# Nanobody substitutions against ribulose-phosphate 3-epimerase

The target is ribulose-phosphate 3-epimerase from Bacteria candidate phyla.

Target sequence: MVSICPTVTTDNPATYRLQIEQTLGYAHRLHIDLSDGIFTNNKLIDIDEVWWPGGVRADLHVMYADPFEHAQALIALQPQLVIVHAEAEGDFGAFADRLRHHGIEAGVALLPQTPVSAIAPALDLIDHVLIFSGNLGHFGGLADLKLLEKVQEVRRLKPTVEIGWDGGVNDQNAKTLADAGVDVLNVGGFLHGAQDPTAAYYALQAAVTGQAAAQQSPTQSRTTEDEQDEFPWKPLDDDEDGLF

Starting nanobody, numbered sequentially along the chain: EVQLVESGGGLVQPGGSLRLSCAASGRTDSIYLMAWFRQAPGQEREFVAGISLDGGFTLYADSVRGRFTNSRDNSKNTLYLQMNSLRAEDTAVYYCAAGRSKSSLLPVLEEVIDYWGQGTLVTVSS

Co-folded model of the target and the binder:
Amino acid sequence: MVSICPTVTTDNPATYRLQIEQTLGYAHRLHIDLSDGIFTNNKLIDIDEVWWPGGVRADLHVMYADPFEHAQALIALQPQLVIVHAEAEGDFGAFADRLRHHGIEAGVALLPQTPVSAIAPALDLIDHVLIFSGNLGHFGGLADLKLLEKVQEVRRLKPTVEIGWDGGVNDQNAKTLADAGVDVLNVGGFLHGAQDPTAAYYALQAAVTGQAAAQQSPTQSRTTEDEQDEFPWKPLDDDEDGLF
Amino acid sequence: EVQLVESGGGLVQPGGSLRLSCAASGRTDSIYLMAWFRQAPGQEREFVAGISLDGGFTLYADSVRGRFTNSRDNSKNTLYLQMNSLRAEDTAVYYCAAGRSKSSLLPVLEEVIDYWGQGTLVTVSS
């Protein structure tokens, strides 16, 4: 099953809230972009400003030059997945072990020019490989379908690893990406720029399955393996419960 | 101005062992990774093993995992490759490599290597 995950990409807390609110009617998994302004030209939302609704899975895409200096803060957020770049500085092995100790999955993103061979020896430590095709640190970009050869290579090397795609996903290419073996489609501009983001989400879902877009319905079922909890929507702030 | 000098190559029987050494000299304070690559006749040069000098993180190519061990001597700026259970397909020229990249993953790529040794030949033959 392919997951369609809206991205959250901004440096502004008010815009961050708006992007989250736009997803509340359909999203069960979010892709939250972080950037230090060094790895990319644009600094994005600070770690201490990050939150997401209760009952929603969060993937943190950490575009930092040295993400490992921030390990404690990232772990304190209790996301389900932290993705760092293969090009980032630091000891990935120690970082992945620390994430796993706290029940957090470890992912590695590849810039377009970085081959899969760079991560092949470390694949046992990697739960998620992100194929990056987008405009680093921004919404937009075009999906470079030549990068689908990376999807094939990753699948050959570790058939069970989750593969994500970030950059240029829309209703014209979503099925091609899914059919090529992408498990997670991270979608920014197509959803956030739509007049009706919920309808755009269901159009992507229909495109991936090869079906005509369904009429919007509150009962339209999710087709993912996520088991969501019926918890009330609550931000994950204030670590007072001490269950880390 | 980092110089890398390999030693320890030679002829060995299948199932045997060798230990390669790479001595680094010169401006070594700027080196954050060291690695071994190898090139068999008619093949492209391939990654064998790498180590990040600041964190001790070690990577191995799948073909050598469990048989080869990368290690370093902090006092001598020396990288070692202990090669056990050698096979005919391990026959190659082995190159010591070093770089200024601080990434623990990128040492697999030749593109991030700044310095190369001249190589030492390992022949595994009955």
């Amino acid at each position: 099953m392919v997951s369609i995950c809206p991205t959250v990409t901004t440096d502004n807390p008010a815009t961050y809230r708006l992007q989250i609110e736009q997803t509340l009617g359909y999203a069960h998994r979010l892709h939250i972009d972080l950037s230090d302004g060094i790895f990319t030209n644009n600094k994005l939302i600070d770690i201490d400003e990050v939150w997401w609704p209760g009952g929603v899975r969060a993937d943190l895409h950490v575009m930092y030059a040295d993400p490992f200096e921030h390990a404690q803060a990232l772990i304190a957020l209790q996301p389900q997945l932290v993705i760092v770049h293969a090009e980032a500085e630091g000891d990935f092995g120690a970082f992945a072990d620390r994430l796993r100790h706290h029940g957090i999955e470890a992912g590695v993103a590849l810039l377009p020019q970085t081959p899969v061979s760079a991560i092949a020896p470390a694949l046992d430590l990697i739960d998620h490989v992100l194929i990056f095709s987008g405009n680093l640190g921004h919404f937009g970009g075009l999906a470079d379908l030549k990068l689908l050869e990376k999807v094939q290579e990753v699948r050959r090397l570790k058939p069970t690893v989750e593969i994500g795609w970030d950059g240029g996903v829309n209703d014209q290419n979503a099925k091609t990406l899914a059919d090529a073996g992408v498990d997670v489609l991270n979608v920014g501009g197509f959803l956030h720029g739509a007049q009706d983001p919920t309808a755009a989400y269901y159009a992507l879902q229909a495109a991936v399955t090869g079906q005509a877009a369904a009429q919007q319905s509150p009962t339209q079922s999710r087709t993912t393996e996520d088991e969501q909890d019926e918890f009330p929507w609550k931000p994950l702030d204030d670590d007072e419960d001490g269950l880390f | 101005e980092v110089q890398l000098v390999e030693s320890g190559g030679g002829l060995v029987q299948p199932g045997g062992s060798l230990r390669l050494s790479c001595a680094a000299s010169g401006r070594t304070d700027s080196i954050y990774l060291m690695a071994w690559f190898r090139q068999a006749p008619g093949q492209e040069r391939e990654f064998v093993a790498g180590i990040s000098l600041d964190g001790g993180f070690t990577l191995y190519a799948d073909s050598v995992r469990g048989r080869f061990t990368n290690s370093r001597d902090n006092s001598k700026n020396t990288l070692y490759l202990q090669m056990n259970s050698l096979r005919a397909e391990d026959t190659a020229v082995y190159y010591c490599a070093a770089g200024r990249s601080k990434s623990s993953l990128l040492p697999v790529l030749e593109e991030v290597i700044d310095y190369w040794g001249q190589g030492t030949l390992v022949t595994v033959s009955s």

All structures here are predicted, and every statement about binding comes from scoring their interfaces rather than from measurement.

## CDR2 and CDR3 around the target's G90 and D91

What happens when the starting design, our first reference, takes T58->I in CDR2 and S104->A in CDR3?

Prediction: The candidate is far inferior by the score and cannot be placed reliably on the target. Binder T58 has no lasting contact, whereas S104 hydrogen-bonds to the backbone of target G90 and F92. Losing the serine hydroxyl is a plausible cause, but the two substitutions are not separated.

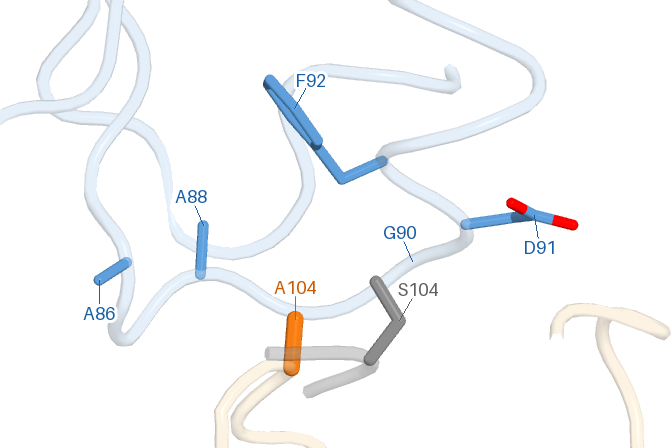
S104->A laid onto the earlier pose near target G90, D91 and F92, with the old side chain gray, the new one orange and target residues blue. Only one of the repeated predictions is pictured each time, with dashes for its possible hydrogen bonds; the discussion ignores those that don't recur across predictions.

How does G55->F in CDR2 fare?

Prediction: Modelled binding is much weaker, with no dependable binding mode. Binder G55 has no persistent contact to lose, so the loop may need glycine's flexibility or small size.

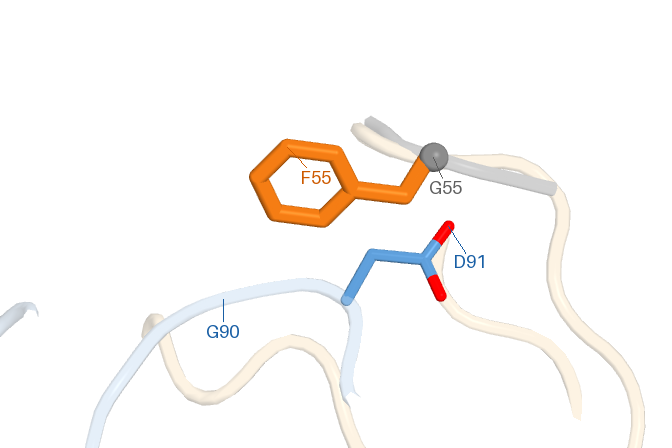
G55->F laid onto the earlier pose near target G90 and D91.

What about G55->K together with F57->L, both in CDR2?

Prediction: This candidate is also far inferior, and its placement is uncertain. Binder F57 originally rests against target D91, G93 and L125. Either substitution could be responsible, though replacing G55 again makes that position suspect.

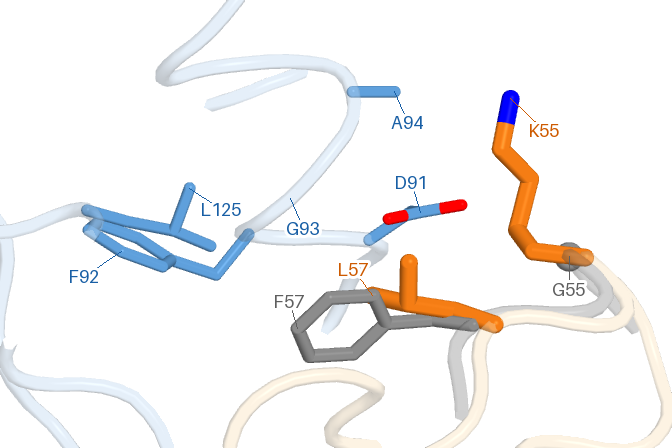
F57->L and G55->K laid onto the earlier pose near target D91, G93 and L125.

What follows from pairing F57->Y with S104->Y?

Prediction: Computed binding is much weaker, and no convincing complex forms. Binder position 57 gains only a hydroxyl, while 104 swaps a small hydrogen-bonding side chain for a large ring. Crowding against the target backbone seems likely, but the pair cannot establish it.

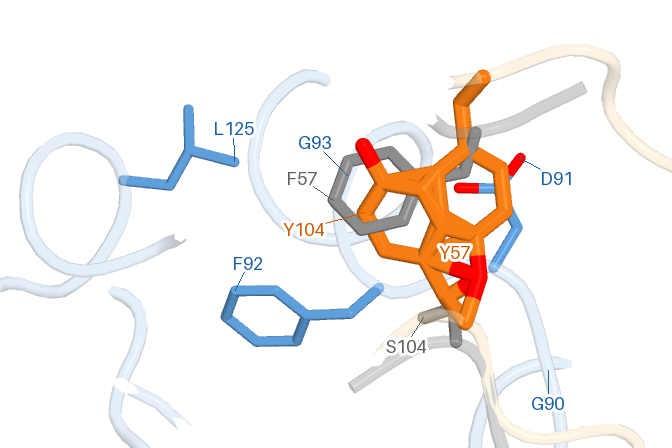
S104->Y and F57->Y laid onto the earlier pose near target G90, F92 and G93.

What does D54->S in CDR2 do?

Prediction: Expected binding is stronger, and this candidate becomes the reference. Binder D54 has no stable contact, but S54 hydrogen-bonds to target D91, while binder F57 stops leaning on that residue. A neutral hydrogen-bond donor probably suits the target's aspartate better than another negative charge.

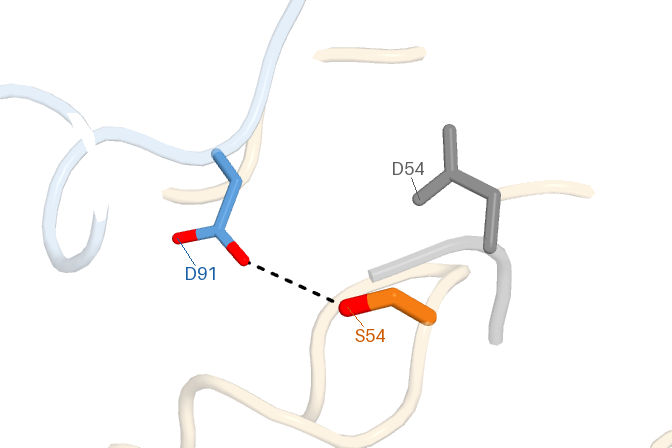
D54->S beside target D91.

## The target's A86–E89 loop and G93

With S54 in place, how does S103->K in CDR3 compare?

Prediction: It is far inferior by the score, and its position on the target is unresolved. Binder S103 hydrogen-bonds to the backbone of target A86. Lysine might seem suited to nearby target E87 and E89, but this loop apparently does not accommodate it as it stands.

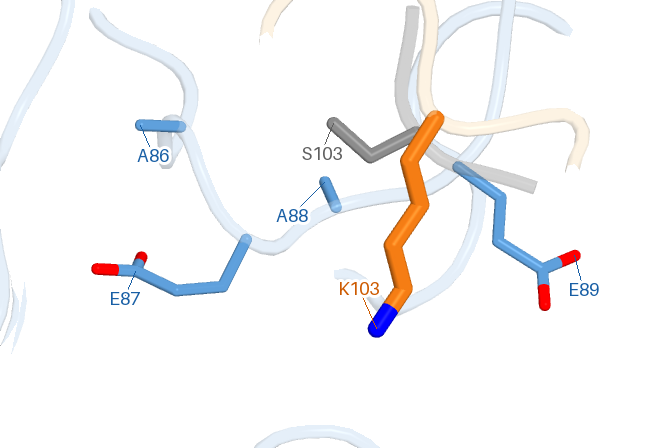
S103->K near target A86, E87 and E89.

What happens with F57->L alone?

Prediction: The candidate is superior and becomes the reference, carrying S54 and L57. Binder F57 lies against target G93 and L125; leucine keeps only G93, while binder L109 gains contact with target S117. A smaller hydrophobic side chain may let the nanobody settle better. This also points to K55 as the problem in the earlier pair, although that candidate lacked S54.

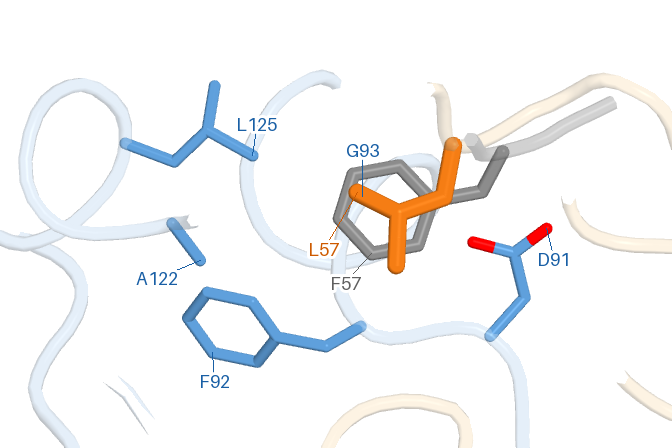
F57->L near target G93 and L125.

How does S103->K fare on this updated reference?

Prediction: Modelled binding is again much weaker, without a trustworthy placement. The serine that bonds to target A86 is gone, and L57 does not compensate.

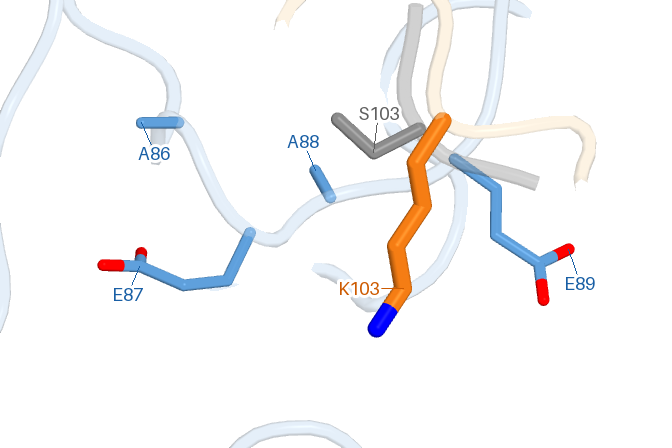
S103->K beside the target loop from A86 to E89.

## The interface edge at D91 and G93

What comes of S52->N in CDR2 with E111->D in CDR3?

Prediction: The pair is inferior to the reference. Binder S52 grazes target D91, whereas N52 grazes target G90. Neither acidic residue at binder position 111 makes a sustained contact, so the contacts explain little.

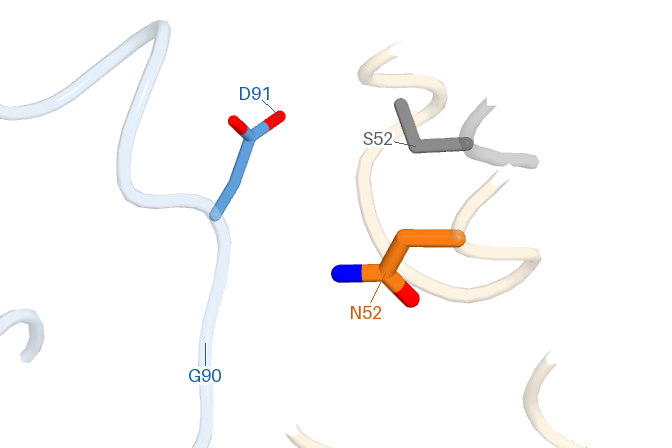
S52->N near target G90 and D91.

And S52->N by itself?

Prediction: Computed binding is weaker here too, so E111->D is not needed for a decline. Binder N52 holds no regular contact, although binder S103 gains a hydrogen bond to the backbone of target A88. Serine's shorter side chain may fit better beside target D91.

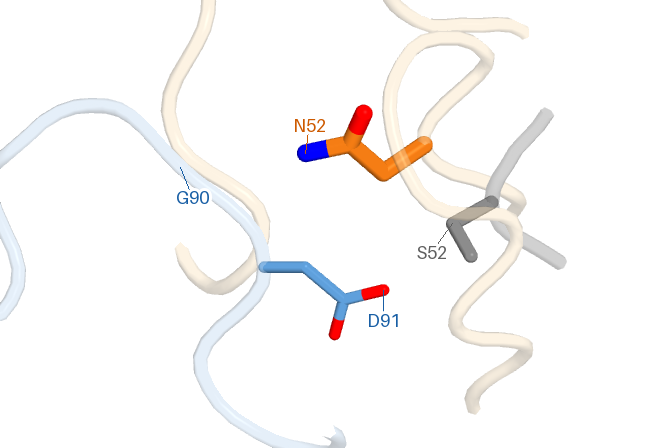
S52->N alone, with target G90 and D91 drawn.

What is the effect of L57->Q in CDR2?

Prediction: The candidate is far inferior. Binder Q57 replaces leucine's packing on target G93 with a hydrogen bond to its backbone, and binder S103 bonds to the backbone of target A88. Added hydrogen bonds do not guarantee a gain; this spot seems to prefer nonpolar cover.

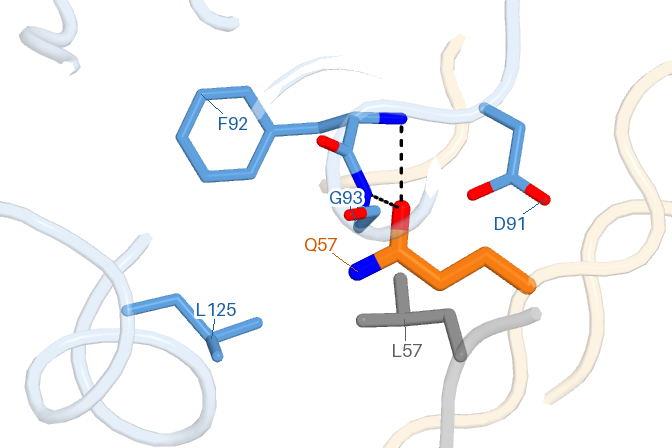
L57->Q near target G93 and L125.

## CDR3 from the F92 patch to E87

How does S104->Y behave on its own?

Prediction: Expected binding is much weaker, and no reliable arrangement emerges. Binder S104 hydrogen-bonds to the backbone of target G90 and F92, and tyrosine is probably too large to do the same. This substitution could by itself account for the earlier double-tyrosine result.

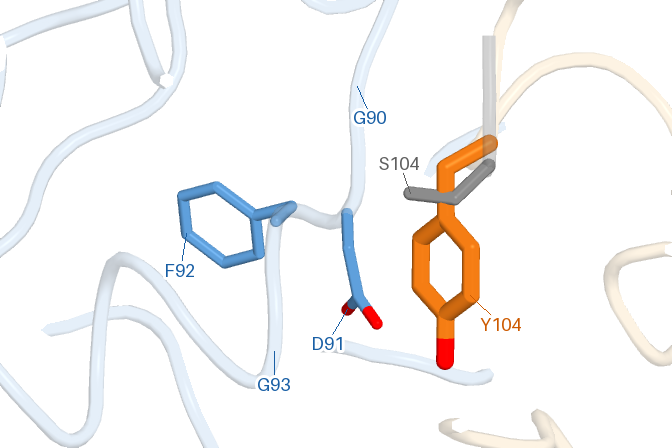
S104->Y near target G90 and F92.

What does L105->M in CDR3 change?

Prediction: It is inferior by the score. Binder M105 touches the same target residues as leucine: A86, F92 and V108. Binder L106 loses contact with target A86, despite new hydrogen bonds from binder L57 to target D91 and binder R65 to target P121. Branched leucine may fit this hydrophobic patch better than flexible methionine.

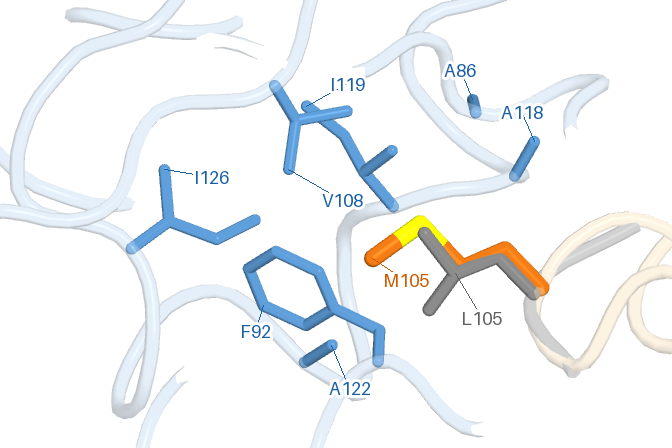
L105->M among target A86, F92 and V108.

What happens when S103->K is combined with P107->M, also in CDR3?

Prediction: Modelled binding is stronger, and both substitutions enter the reference. Binder K103 lies along target E87 instead of bonding to A86, while position 107 has no lasting target contact before or after. Binder G56 gains a backbone hydrogen bond with target A94, and framework R65 bonds to the backbone of target P121 and forms a salt bridge with target D124. Binder S104 loses its backbone-to-backbone bond with target G90, and binder L109 leaves target S117.

Since K103 alone is far inferior on the same reference, P107->M changes how it is tolerated, perhaps because removing proline frees the loop. M107 is not tested alone.

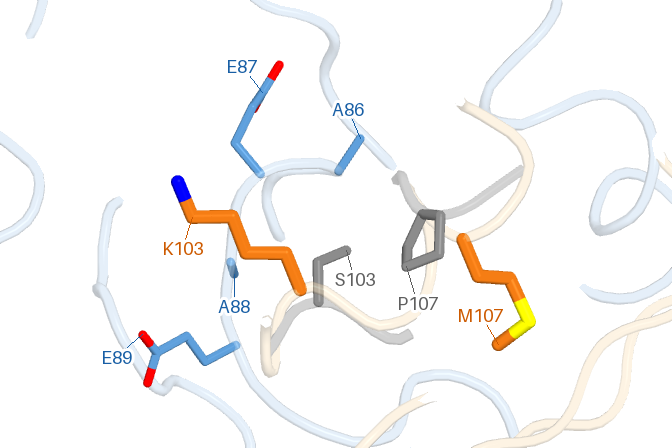
S103->K and P107->M, with target A86, E87, A88 and E89 drawn.

## CDR1

What does I31->T do?

Prediction: The candidate is about level by the score, so the reference keeps I31. Neither side chain engages the target consistently, which probably explains the tolerance.

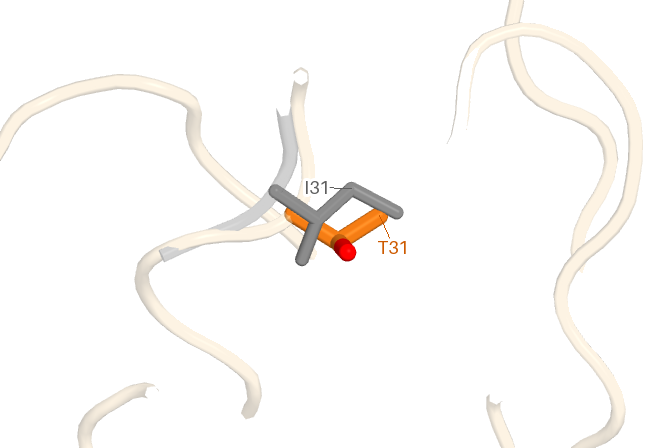
I31->T, with no target residue close enough to draw.

And what about M34->E?

Prediction: Computed binding is much weaker, and the complex becomes uncertain. Binder M34 makes no persistent target contact. This position usually points into a nanobody's core, where a charge could disturb the fold supporting the loops.

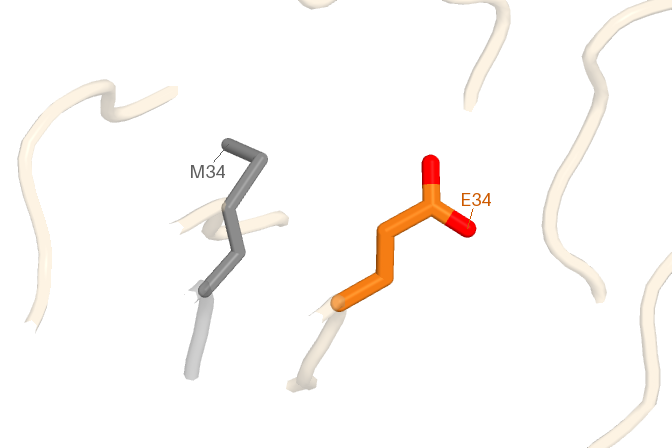
M34->E, with no target residue near enough to show.

## What the target favors

The best design carries D54->S, F57->L, S103->K and P107->M. It is far superior to the start by the score, and its interface is predicted with confidence.

Final sequence: EVQLVESGGGLVQPGGSLRLSCAASGRTDSIYLMAWFRQAPGQEREFVAGISLSGGLTLYADSVRGRFTNSRDNSKNTLYLQMNSLRAEDTAVYYCAAGRSKKSLLMVLEEVIDYWGQGTLVTVSS

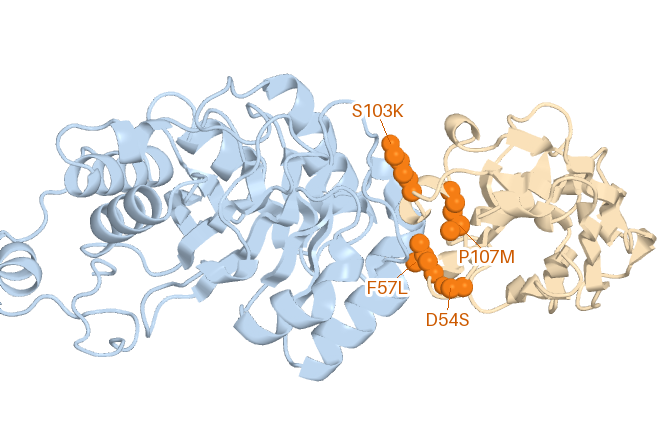
The whole final complex, with the target pale blue, the binder pale orange and side chains that differ from the start as orange spheres.

The predictions favor neutral hydrogen-bond donors around target D91, supplied in the final model by binder Y32, S52 and S54. Binder G56 pairs with the backbone of target G93 and A94, and K102 and S104 bond to that of target G90. Position 57 does best as leucine, which in this model rests against target D91.

Hydrophobic side chains carry much of the remaining interface. Binder L105 meets target A86, F92 and V108, with binder L106 beside it on target A86 and E87. Binder F47, L59, V108 and L109 together cover target P115, A118, P121 and A122, and binder R65 supplies a positive charge for target D124. Of these binder positions, only 105 is varied, and it prefers leucine to methionine.

The predictions favor keeping binder G55, a small serine at 104 and a nonpolar residue at 34. They argue against asparagine at 52, aspartate at 54 and glutamine at 57. Lysine at 103, beside target E87, is favored only in the company of M107.